# Designing a minibinder for glucan endo-1,3-beta-D-glucosidase

The target is glucan endo-1,3-beta-D-glucosidase from Apioideae: MRSKLPLMLFLLSSLGFFLQITSSGGLKAAVQPIGVCYGTFGNSQPPAREAVSLVQSVGIGRMRLYGPDHNALPALGNTNIEVTLGVPNDELEWVASSQDNANEWIQGNVQNYKQVKFRYIVVGNGISPVLDFKTSQYAPFLLPALQNIQSAIFAAGLQKRIKVTSAFDQTELLHQSFPPSQGELRTEIREFIDPIISLLVKNNAPILVNLHPYFDYIYKMPNNPIELASSKSKQDVRLQYALFQIPNKPLVQDGPLGYSNVFDAMVDSVYSALEKAGGSSLDIVVSEIGWPQASWSADNHIANNQNAATHNNRLIYHSEVGEYQGLTAFPPIFGLLLGVGVTGAGRCAAEALCCREDVVLSRRCRSMVEKLHV

The starting binder is: MKLSEEEEILVRQLFFKYAYRNGLFPGENDPEYQNMTEEERKEYHKKMDEAYEEFLEEYKKSR

This is the structural model for those sequences.
């Protein structure tokens, strides 16, 4: 028995249970729901061709680019990798200022790459009008940029294949996320976010959400019951909750739902907030997630290779187990690179977070079940 | 200008996201960090602490 086969089963999605339906009326193996983020973060990222080759070798079917990367885009041509392409925050004003600029952006970055499988155009990333002073300057341009990019996609005849959306940081969206059913959008961002939610609902587009279980672990208030249990034990229960290491019993009870990991709780808190804001029909795609291999503090030993590998492997397994449990229903969502090198966790720390681009079916169906019980 | 406990937590979360997205944290297995001397690592962490303090001051001015 080869020593790498068990690891491949954890890293590559299960080999035996995927079924993919094609437009030709046949069924094929299910599309891998797991993607990786590829950016220009740090100085140790492999060249684009090597990164694409590695992603293919581990069977990851999706990749997020945070902006036009004219080395990565050619390398992604004629692959089965579905691409999520960002409009960078610093290009939003230009795109918003005229429809001609948005048409030029789509021509140059999408239409010139006919052999790339684009799935999402993600206009902006982590924009907050109030809480994040590094992004608040871009907030006035987001809605107009979304509208202009959507019109450019329509004019190009691409609207059936390519969805236009934006990615938001969960911590900057939600006033409260505990318990998950109490998830609620921050009041101070409602004038900003409500028209965007309405646009996504109108266009039948998902909302993309960046999730950071590591930040939830590091910076959560001590009032949390999991925080209290962790403080009374030699075992760090809160870390186990963030790393998918809790045994088969819930630590957080929220009405009829029990949560044994922070990831499921975070996703459901976003669903709860969207339901209260006219976005009950929106699907959530987790567009960025991961665990850092290092932090800036020499005393912070929680950001390390072992925890990053544990998080990423267990998230991938969590996605695959959900898919197996609902084989006829719902592929699970999320992926984080473990396959961007053996030290992909190091690059994940530098790039922070790999994305999962298709949260849609698993979390939507859990949200639908929760609604039926209300 | 004294920040609340909740606001201090928010600022640390914002700084971490900023640092990640700008590649400020080499991993332990990153050749750049592993090839650092003990003195170079101390200087690296000192620079990161200074970067956080600058970020915190910018946040305070934005409020």
């Amino acid at each position: 028995m080869r020593s790498k086969l068990p690891l491949m089963l954890f890293l590559l999605s299960s080999l035996g249970f995927f079924l993919q339906i094609t437009s030709s009326g046949g069924l094929k193996a299910a599309v891998q729901p797991i993607g990786v983020c590829y950016g220009t973060f740090g100085n140790s990222q492999p060249p684009a061709r090597e990164a694409v080759s590695l992603v293919q070798s581990v069977g990851i079917g999706r990749m997020r680019l945070y902006g036009p990367d004219h080395n990565a885009l050619p390398a992604l041509g004629n692959t089965n990798i579905e691409v999520t392409l960002g409009v960078p925050n610093d290009e939003l004003e230009w795109v918003a200022s005229s429809q001609d600029n948005a048409n030029e952006w789509i021509q140059g970055n999408v239409q010139n790459y006919k052999q790339v499988k684009f799935r999402y155009i993600v206009v902006g990333n982590g924009i907050s009008p109030v809480l994040d002073f590094k992004t608040s300057q871009y907030a006035p341009f987001l809605l107009p940029a979304l509208q202009n990019i959507q019109s450019a996609i329509f004019a190009a005849g691409l609207q059936k294949r390519i969805k236009v959306t934006s990615a938001f940081d969960q911590t900057e969206l939600l006033h409260q996320s505990f318990p998950p059913s109490q998830g609620e959008l921050r009041t101070e961002i409602r004038e900003f976010i409500d028209p965007i939610i309405s646009l996504l609902v109108k266009n039948n587009a998902p909302i993309l959400v960046n999730l950071h279980p590591y930040f939830d672990y590091i910076y959560k208030m001590p009032n949390n019951p999991i925080e209290l249990a962790s403080s009374k034990s030699k075992q760090d229960v809160r870390l186990q909750y963030a790393l998918f290491q809790i045994p088969n019993k819930p630590l957080v009870q929220d009405g009829p739902l029990g949560y044994s990991n922070v990831f499921d709780a975070m996703v459901d808190s976003v669903y709860s907030a969207l339901e209260k804001a006219g976005g009950s029909s929106l699907d959530i795609v987790v567009s960025e997630i991961g665990w850092p291999q290092a932090s800036w503090s020499a005393d912070n030993h929680i950001a390390n290779n072992q925890n990053a590998a544990t998080h990423n492997n267990r998230l991938i397994y969590h996605s695959e187990v959900g898919e197996y449990q609902g084989l006829t229903a719902f592929p699970p969502i999320f992926g984080l690179l473990l396959g961007v090198g053996v030290t992909g966790a190091g690059r994940c720390a530098a790039e922070a977070l790999c994305c999962r681009e298709d949260v849609v079916l698993s979390r939507r169906c859990r949200s639908m079940v929760e609604k039926l019980h209300v | 200008m004294k920040l609340s406990e909740e606001e201090e937590i928010l600022v640390r979360q914002l700084f971490f996201k900023y640092a990640y997205r700008n590649g400020l944290f080499p991993g332990e297995n990153d050749p750049e960090y592993q090839n650092m001397t003990e003195e170079e690592r101390k200087e690296y962490h000192k620079k990161m602490d200074e970067a956080y303090e600058e970020f915190l001051e910018e946040y305070k001015k934005s409020r």

All structures and binding effects described here are computed predictions, and none has been measured.

## Helix 1 and its surroundings

What do L14M, F15T, E32Y and D49E do together? Binder L14 rests against the target's D132 and E172, and F15 against its W296, while E32 and D49 make little or no contact. Predicted affinity falls. The model cannot place this variant confidently, and no single mutation can be blamed.

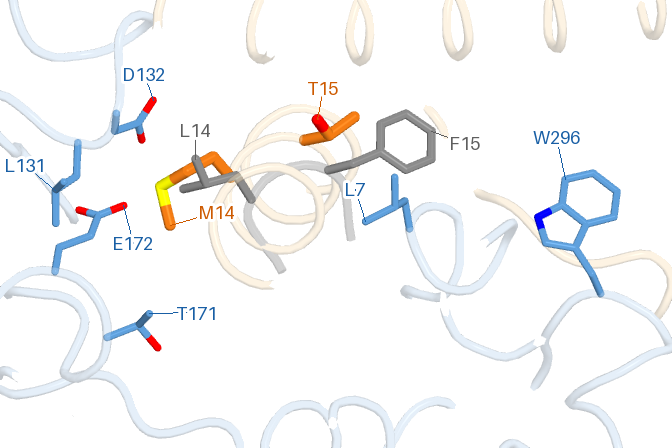
L14M and F15T near target D132, E172 and W296, with old side chains gray, new ones orange and target residues blue. The close-ups each come from a single predicted structure, whose polar contacts are dashed; some don't hold up in repeat predictions, and the text doesn't count them.

How does K17G fare? Binder K17 forms salt bridges with the target's D169 and E172, hydrogen-bonds to T171 and lies against F215. The mutation is predicted to impair binding. Glycine keeps none of these contacts and the binder shifts, suggesting that this acidic patch needs a positive partner. Glycine may also weaken the helix.

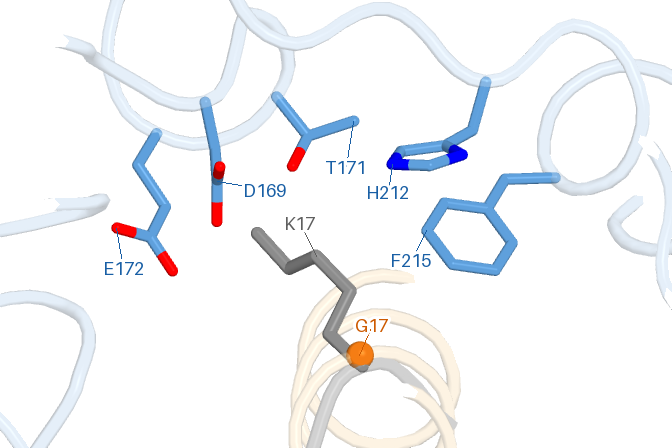
K17G with target D169, T171, E172 and F215.

What about Y20F, where the binder's tyrosine only grazes target F41? Predicted affinity holds steady, so the baseline keeps Y20. The phenylalanine meets target P292 in a shifted pose, and the hydroxyl seems dispensable.

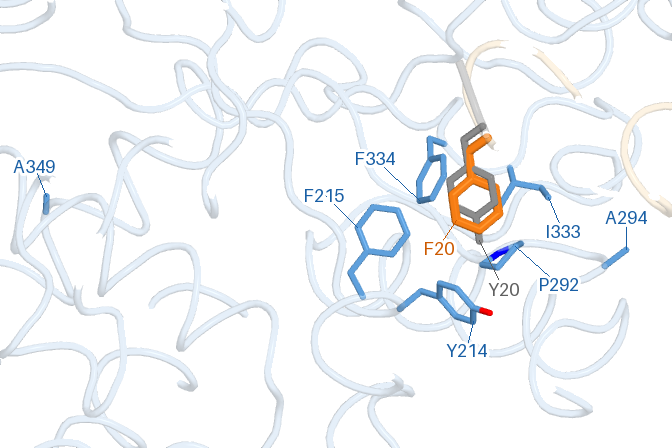
Y20F with target Y214, F215 and P292.

What follows from F15M alone, at the binder's contact with target W296? The mutation is predicted to diminish binding. Methionine still reaches W296, but the pose moves, and binder K17 stops packing on target D169 and F215 while gaining a salt bridge to D132. A flat ring probably seats against tryptophan better than a flexible chain does.

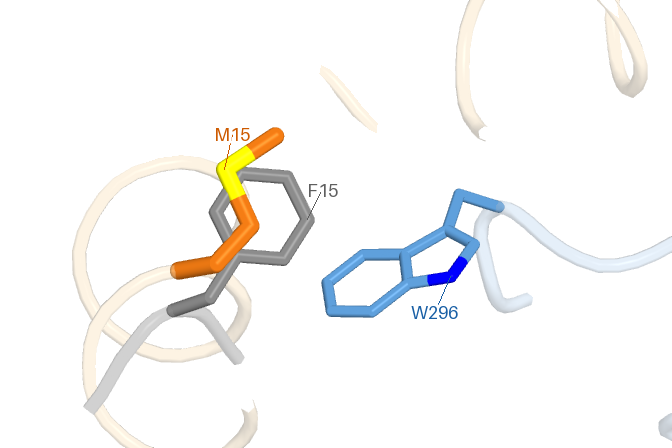
F15M with target W296.

And I9Y, F16V, G23Y and Y59M combined? Binder I9 touches target Y219, F16 touches F215 and W296, G23 brushes F41 and G42, and Y59 lies on F133. Predicted affinity falls steeply. No reliable pose emerges, perhaps because several contacts with aromatic rings change at once.

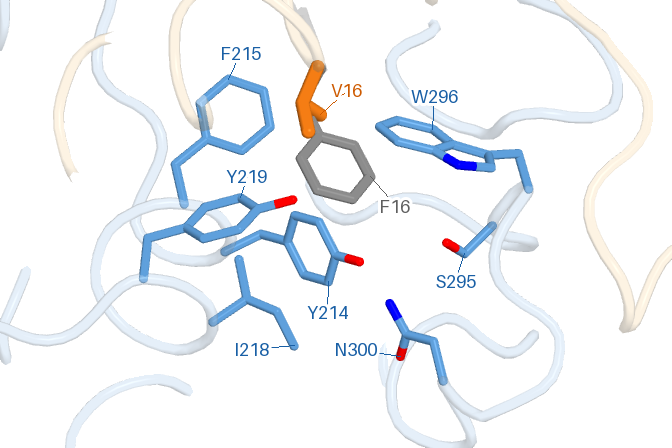
F16V with target Y214, F215, Y219 and W296.

## The loop and nearby helix positions

What does D30H do in the binder's loop, where the aspartate skims target N43 and S44? It is predicted to boost binding and enters the baseline. Histidine makes no lasting contact here, so the gain may be indirect. In the shifted pose, binder R12 reaches target W296, F16 reaches P292, and Y44 hydrogen-bonds to the S295 backbone.

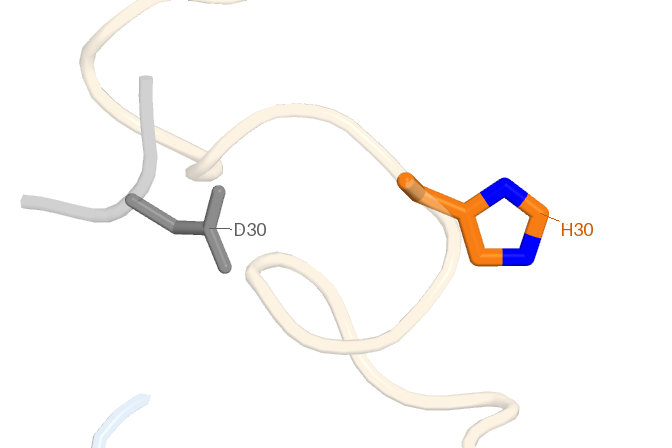
D30H, with the old binder laid onto the new pose and no target residue close enough to draw.

How do F15R, F25H, G27A and Y44K turn out? Binder F15, F25 and Y44 all lean on target W296, while Y44 also bonds to S295 and the G27 backbone to S44. This step is far inferior by the score. The binder's placement becomes uncertain, plausibly because three aromatic partners of W296 give way to polar or charged ones.

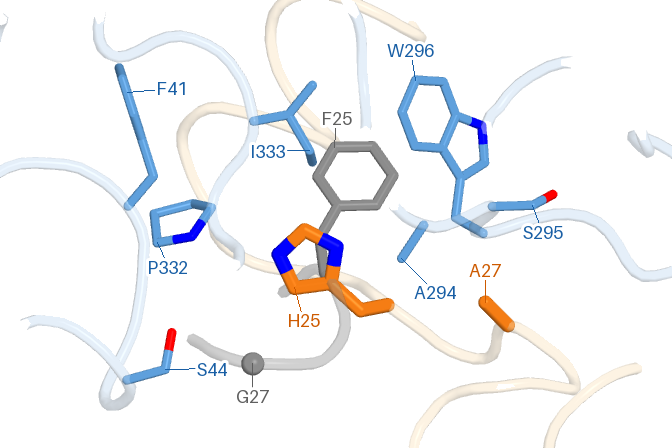
F25H and G27A with target F41, S44, S295 and W296.

What comes of F16Y with Y20R? Binder F16 sits against target Y214, F215 and P292, and Y20 now against F41. Predicted binding is essentially unchanged, and the baseline stands. Y16 contacts target F215 and W296, R20 hardly reaches F41, and binder Y44 loses its contacts. These gains and losses may cancel.

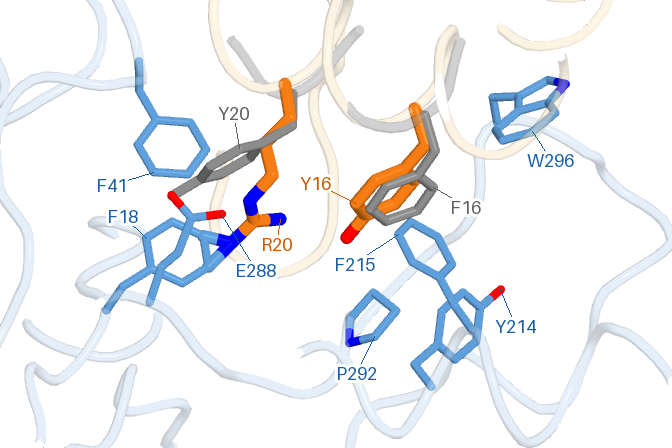
F16Y and Y20R with target F41, F215, P292 and W296.

What does N29G change, given that this binder asparagine only brushes target F41, G42 and N43? It is about level by the score and is not kept. Glycine also stays at the fringe, so little seems to depend on this side chain.

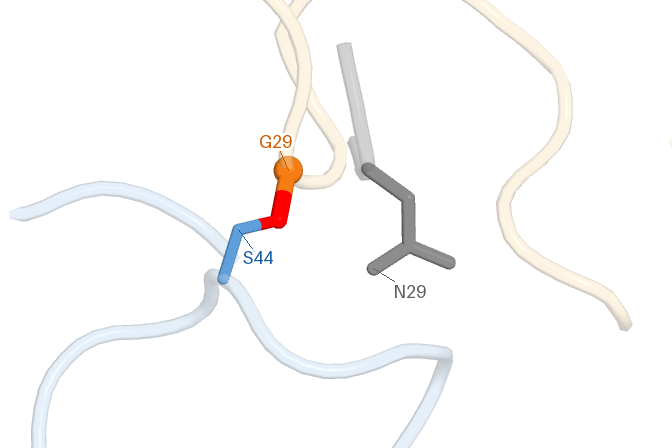
N29G near target S44, with the old binder laid onto the new pose.

What happens with Q13Y, F16Q, Y20Q and F25I? Binder Q13 lies on target F215 and Y219, F16 on Y214, F215 and P292, Y20 on F41, and F25 on W296. Predicted affinity rises, and all four join the baseline. Y13 spreads over target T171, E172, F215, Y219 and M221, with a hydrogen bond to E172. Q16 fits among the target's rings and hydrogen-bonds to W296, while Q20 meets F215 and I25 meets A294. Side chains that both pack and hydrogen-bond may suit this partly aromatic, partly polar surface, though no mutation can be credited alone.

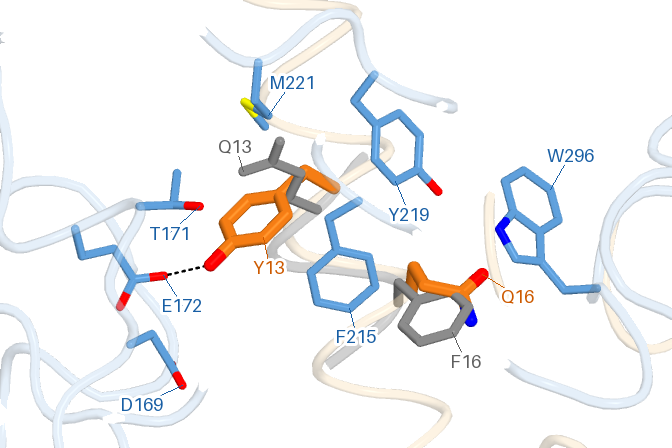
Q13Y and F16Q with target E172, F215, Y219, M221 and W296.

## Helices 2 and 3

How does Q34N fare in helix 2, where the binder's glutamine bonds to the target's Q293 backbone and touches N305? Predicted affinity barely moves, and Q34 stays. The shorter asparagine loses the bond and only grazes N305, so these contacts appear to add little.

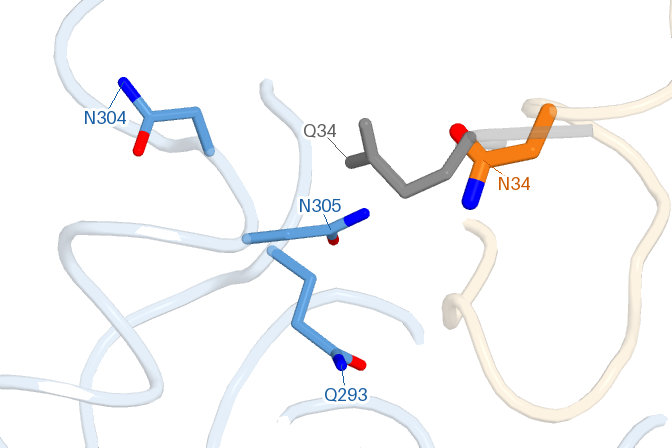
Q34N with target Q293, N304 and N305.

What about F55N and Y59M in helix 3? Both original binder rings rest on target F133, and F55 also on K134. The pair is predicted to impair binding severely. N55 still touches F133, but M59 scarcely does. The binder shifts, with R12 and F15 leaving target W296 as E28 reaches it. Losing the aromatic cover on F133 is a likely cause.

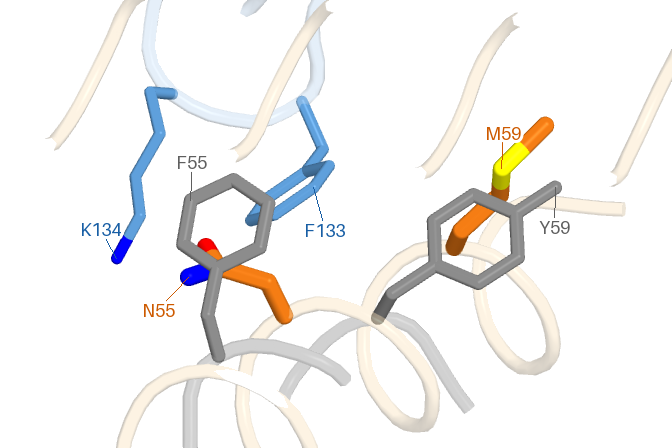
F55N and Y59M with target F133 and K134.

What does H45F do, where the binder's histidine bonds to the backbone of target W296 and A298? It is predicted to be neutral and is not adopted. Phenylalanine lies against target W296, S297 and A298, apparently making up in packing what it loses in hydrogen bonds.

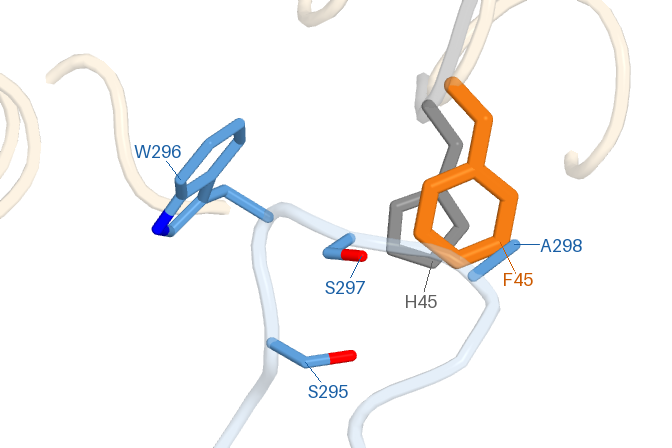
H45F with target W296, S297 and A298.

## The loop and its flanking helices

How does N29D compare, when the binder's asparagine just skims target F41 and S44? Predicted affinity stays about the same, and the baseline retains N29. Aspartate only brushes S44, so its charge seems to find no partner.

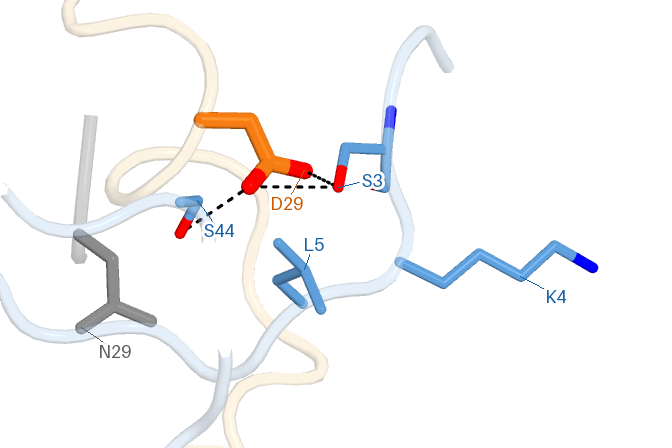
N29D near target S44, with the old binder laid onto the new pose.

What results from Y18H with P26L? Binder Y18 rests on target K134, and P26 has no consistent contact. The step is predicted to improve binding and becomes the baseline. H18 keeps the K134 contact and hydrogen-bonds to target D132, while L26 grazes A294. The pose adjusts, letting binder Q16 bond to the target's W296 backbone and K17 pack on F215. Histidine plausibly suits the charged site, but replacing proline could also help by reshaping the loop.

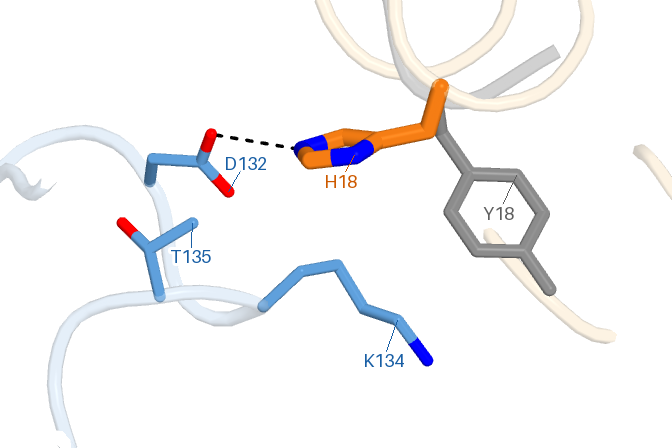
Y18H with target D132, K134 and T135.

And N29Y, D49N, F55A and E58D together? Binder N29 now touches target N305, and D49 brushes W296. F55 lies on target F133 and K134, while E58 touches F133 and forms a salt bridge with K134. Predicted affinity falls sharply. Y29 and N49 keep similar contacts, but A55 hardly reaches F133, the shorter D58 loses the salt bridge, and Q16 loses its bond to the W296 backbone. A looser hold on F133 and K134 is the probable explanation.

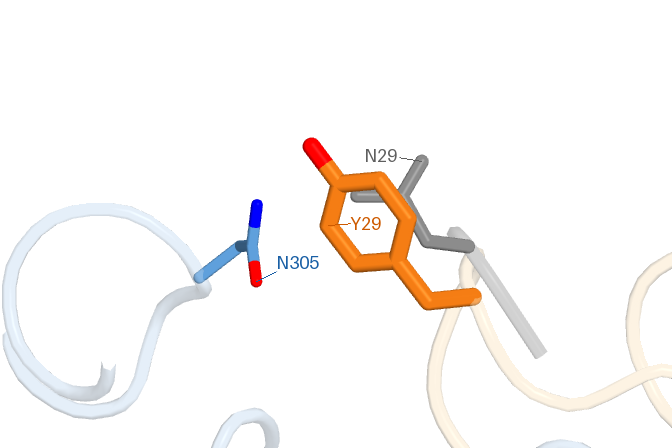
N29Y with target N305.

## The resulting binder and the target's preferences

The best design carries Q13Y, F16Q, Y18H, Y20Q, F25I, P26L and D30H. It is far superior to the start by the score, and its modelled interface is confident.

Its sequence is: MKLSEEEEILVRYLFQKHAQRNGLILGENHPEYQNMTEEERKEYHKKMDEAYEEFLEEYKKSR

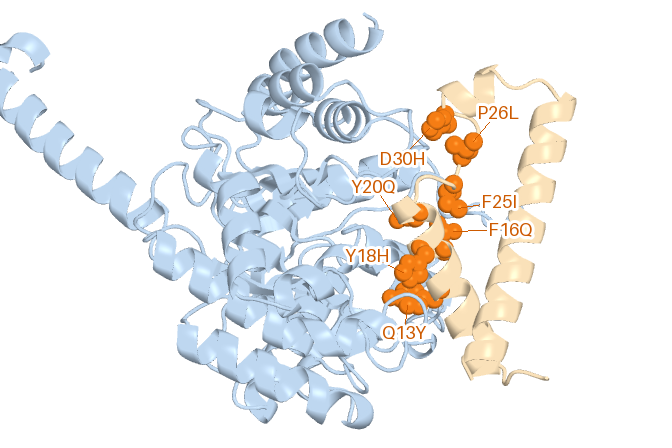
The whole final complex, with the target pale blue, the binder pale orange and side chains that differ from the start as orange spheres.

The predictions favor positive side chains at binder positions 17 and 21, facing the target's acids: K17 pairs with D132, D169 and E172, and R21, never varied, with D169 and E288. They also favor phenylalanine at 15 against target W296.

Nearby, they favor residues that both pack and hydrogen-bond: binder Y13 at target E172, Q16 at W296 and H18 at D132, although each arrives with other mutations. Histidine is preferred to aspartate at loop position 30, and in the final model it bonds to target S44. On helix 3, the predictions favor aromatic F55 and Y59 over target F133, with E58 long enough to reach K134.

Binder positions 20, 29, 34 and 45 appear tolerant of the substitutions tried singly. The predictions argue against removing the lysine at 17, replacing the ring at 15, or stripping the aromatic cover from the target's W296 or F133.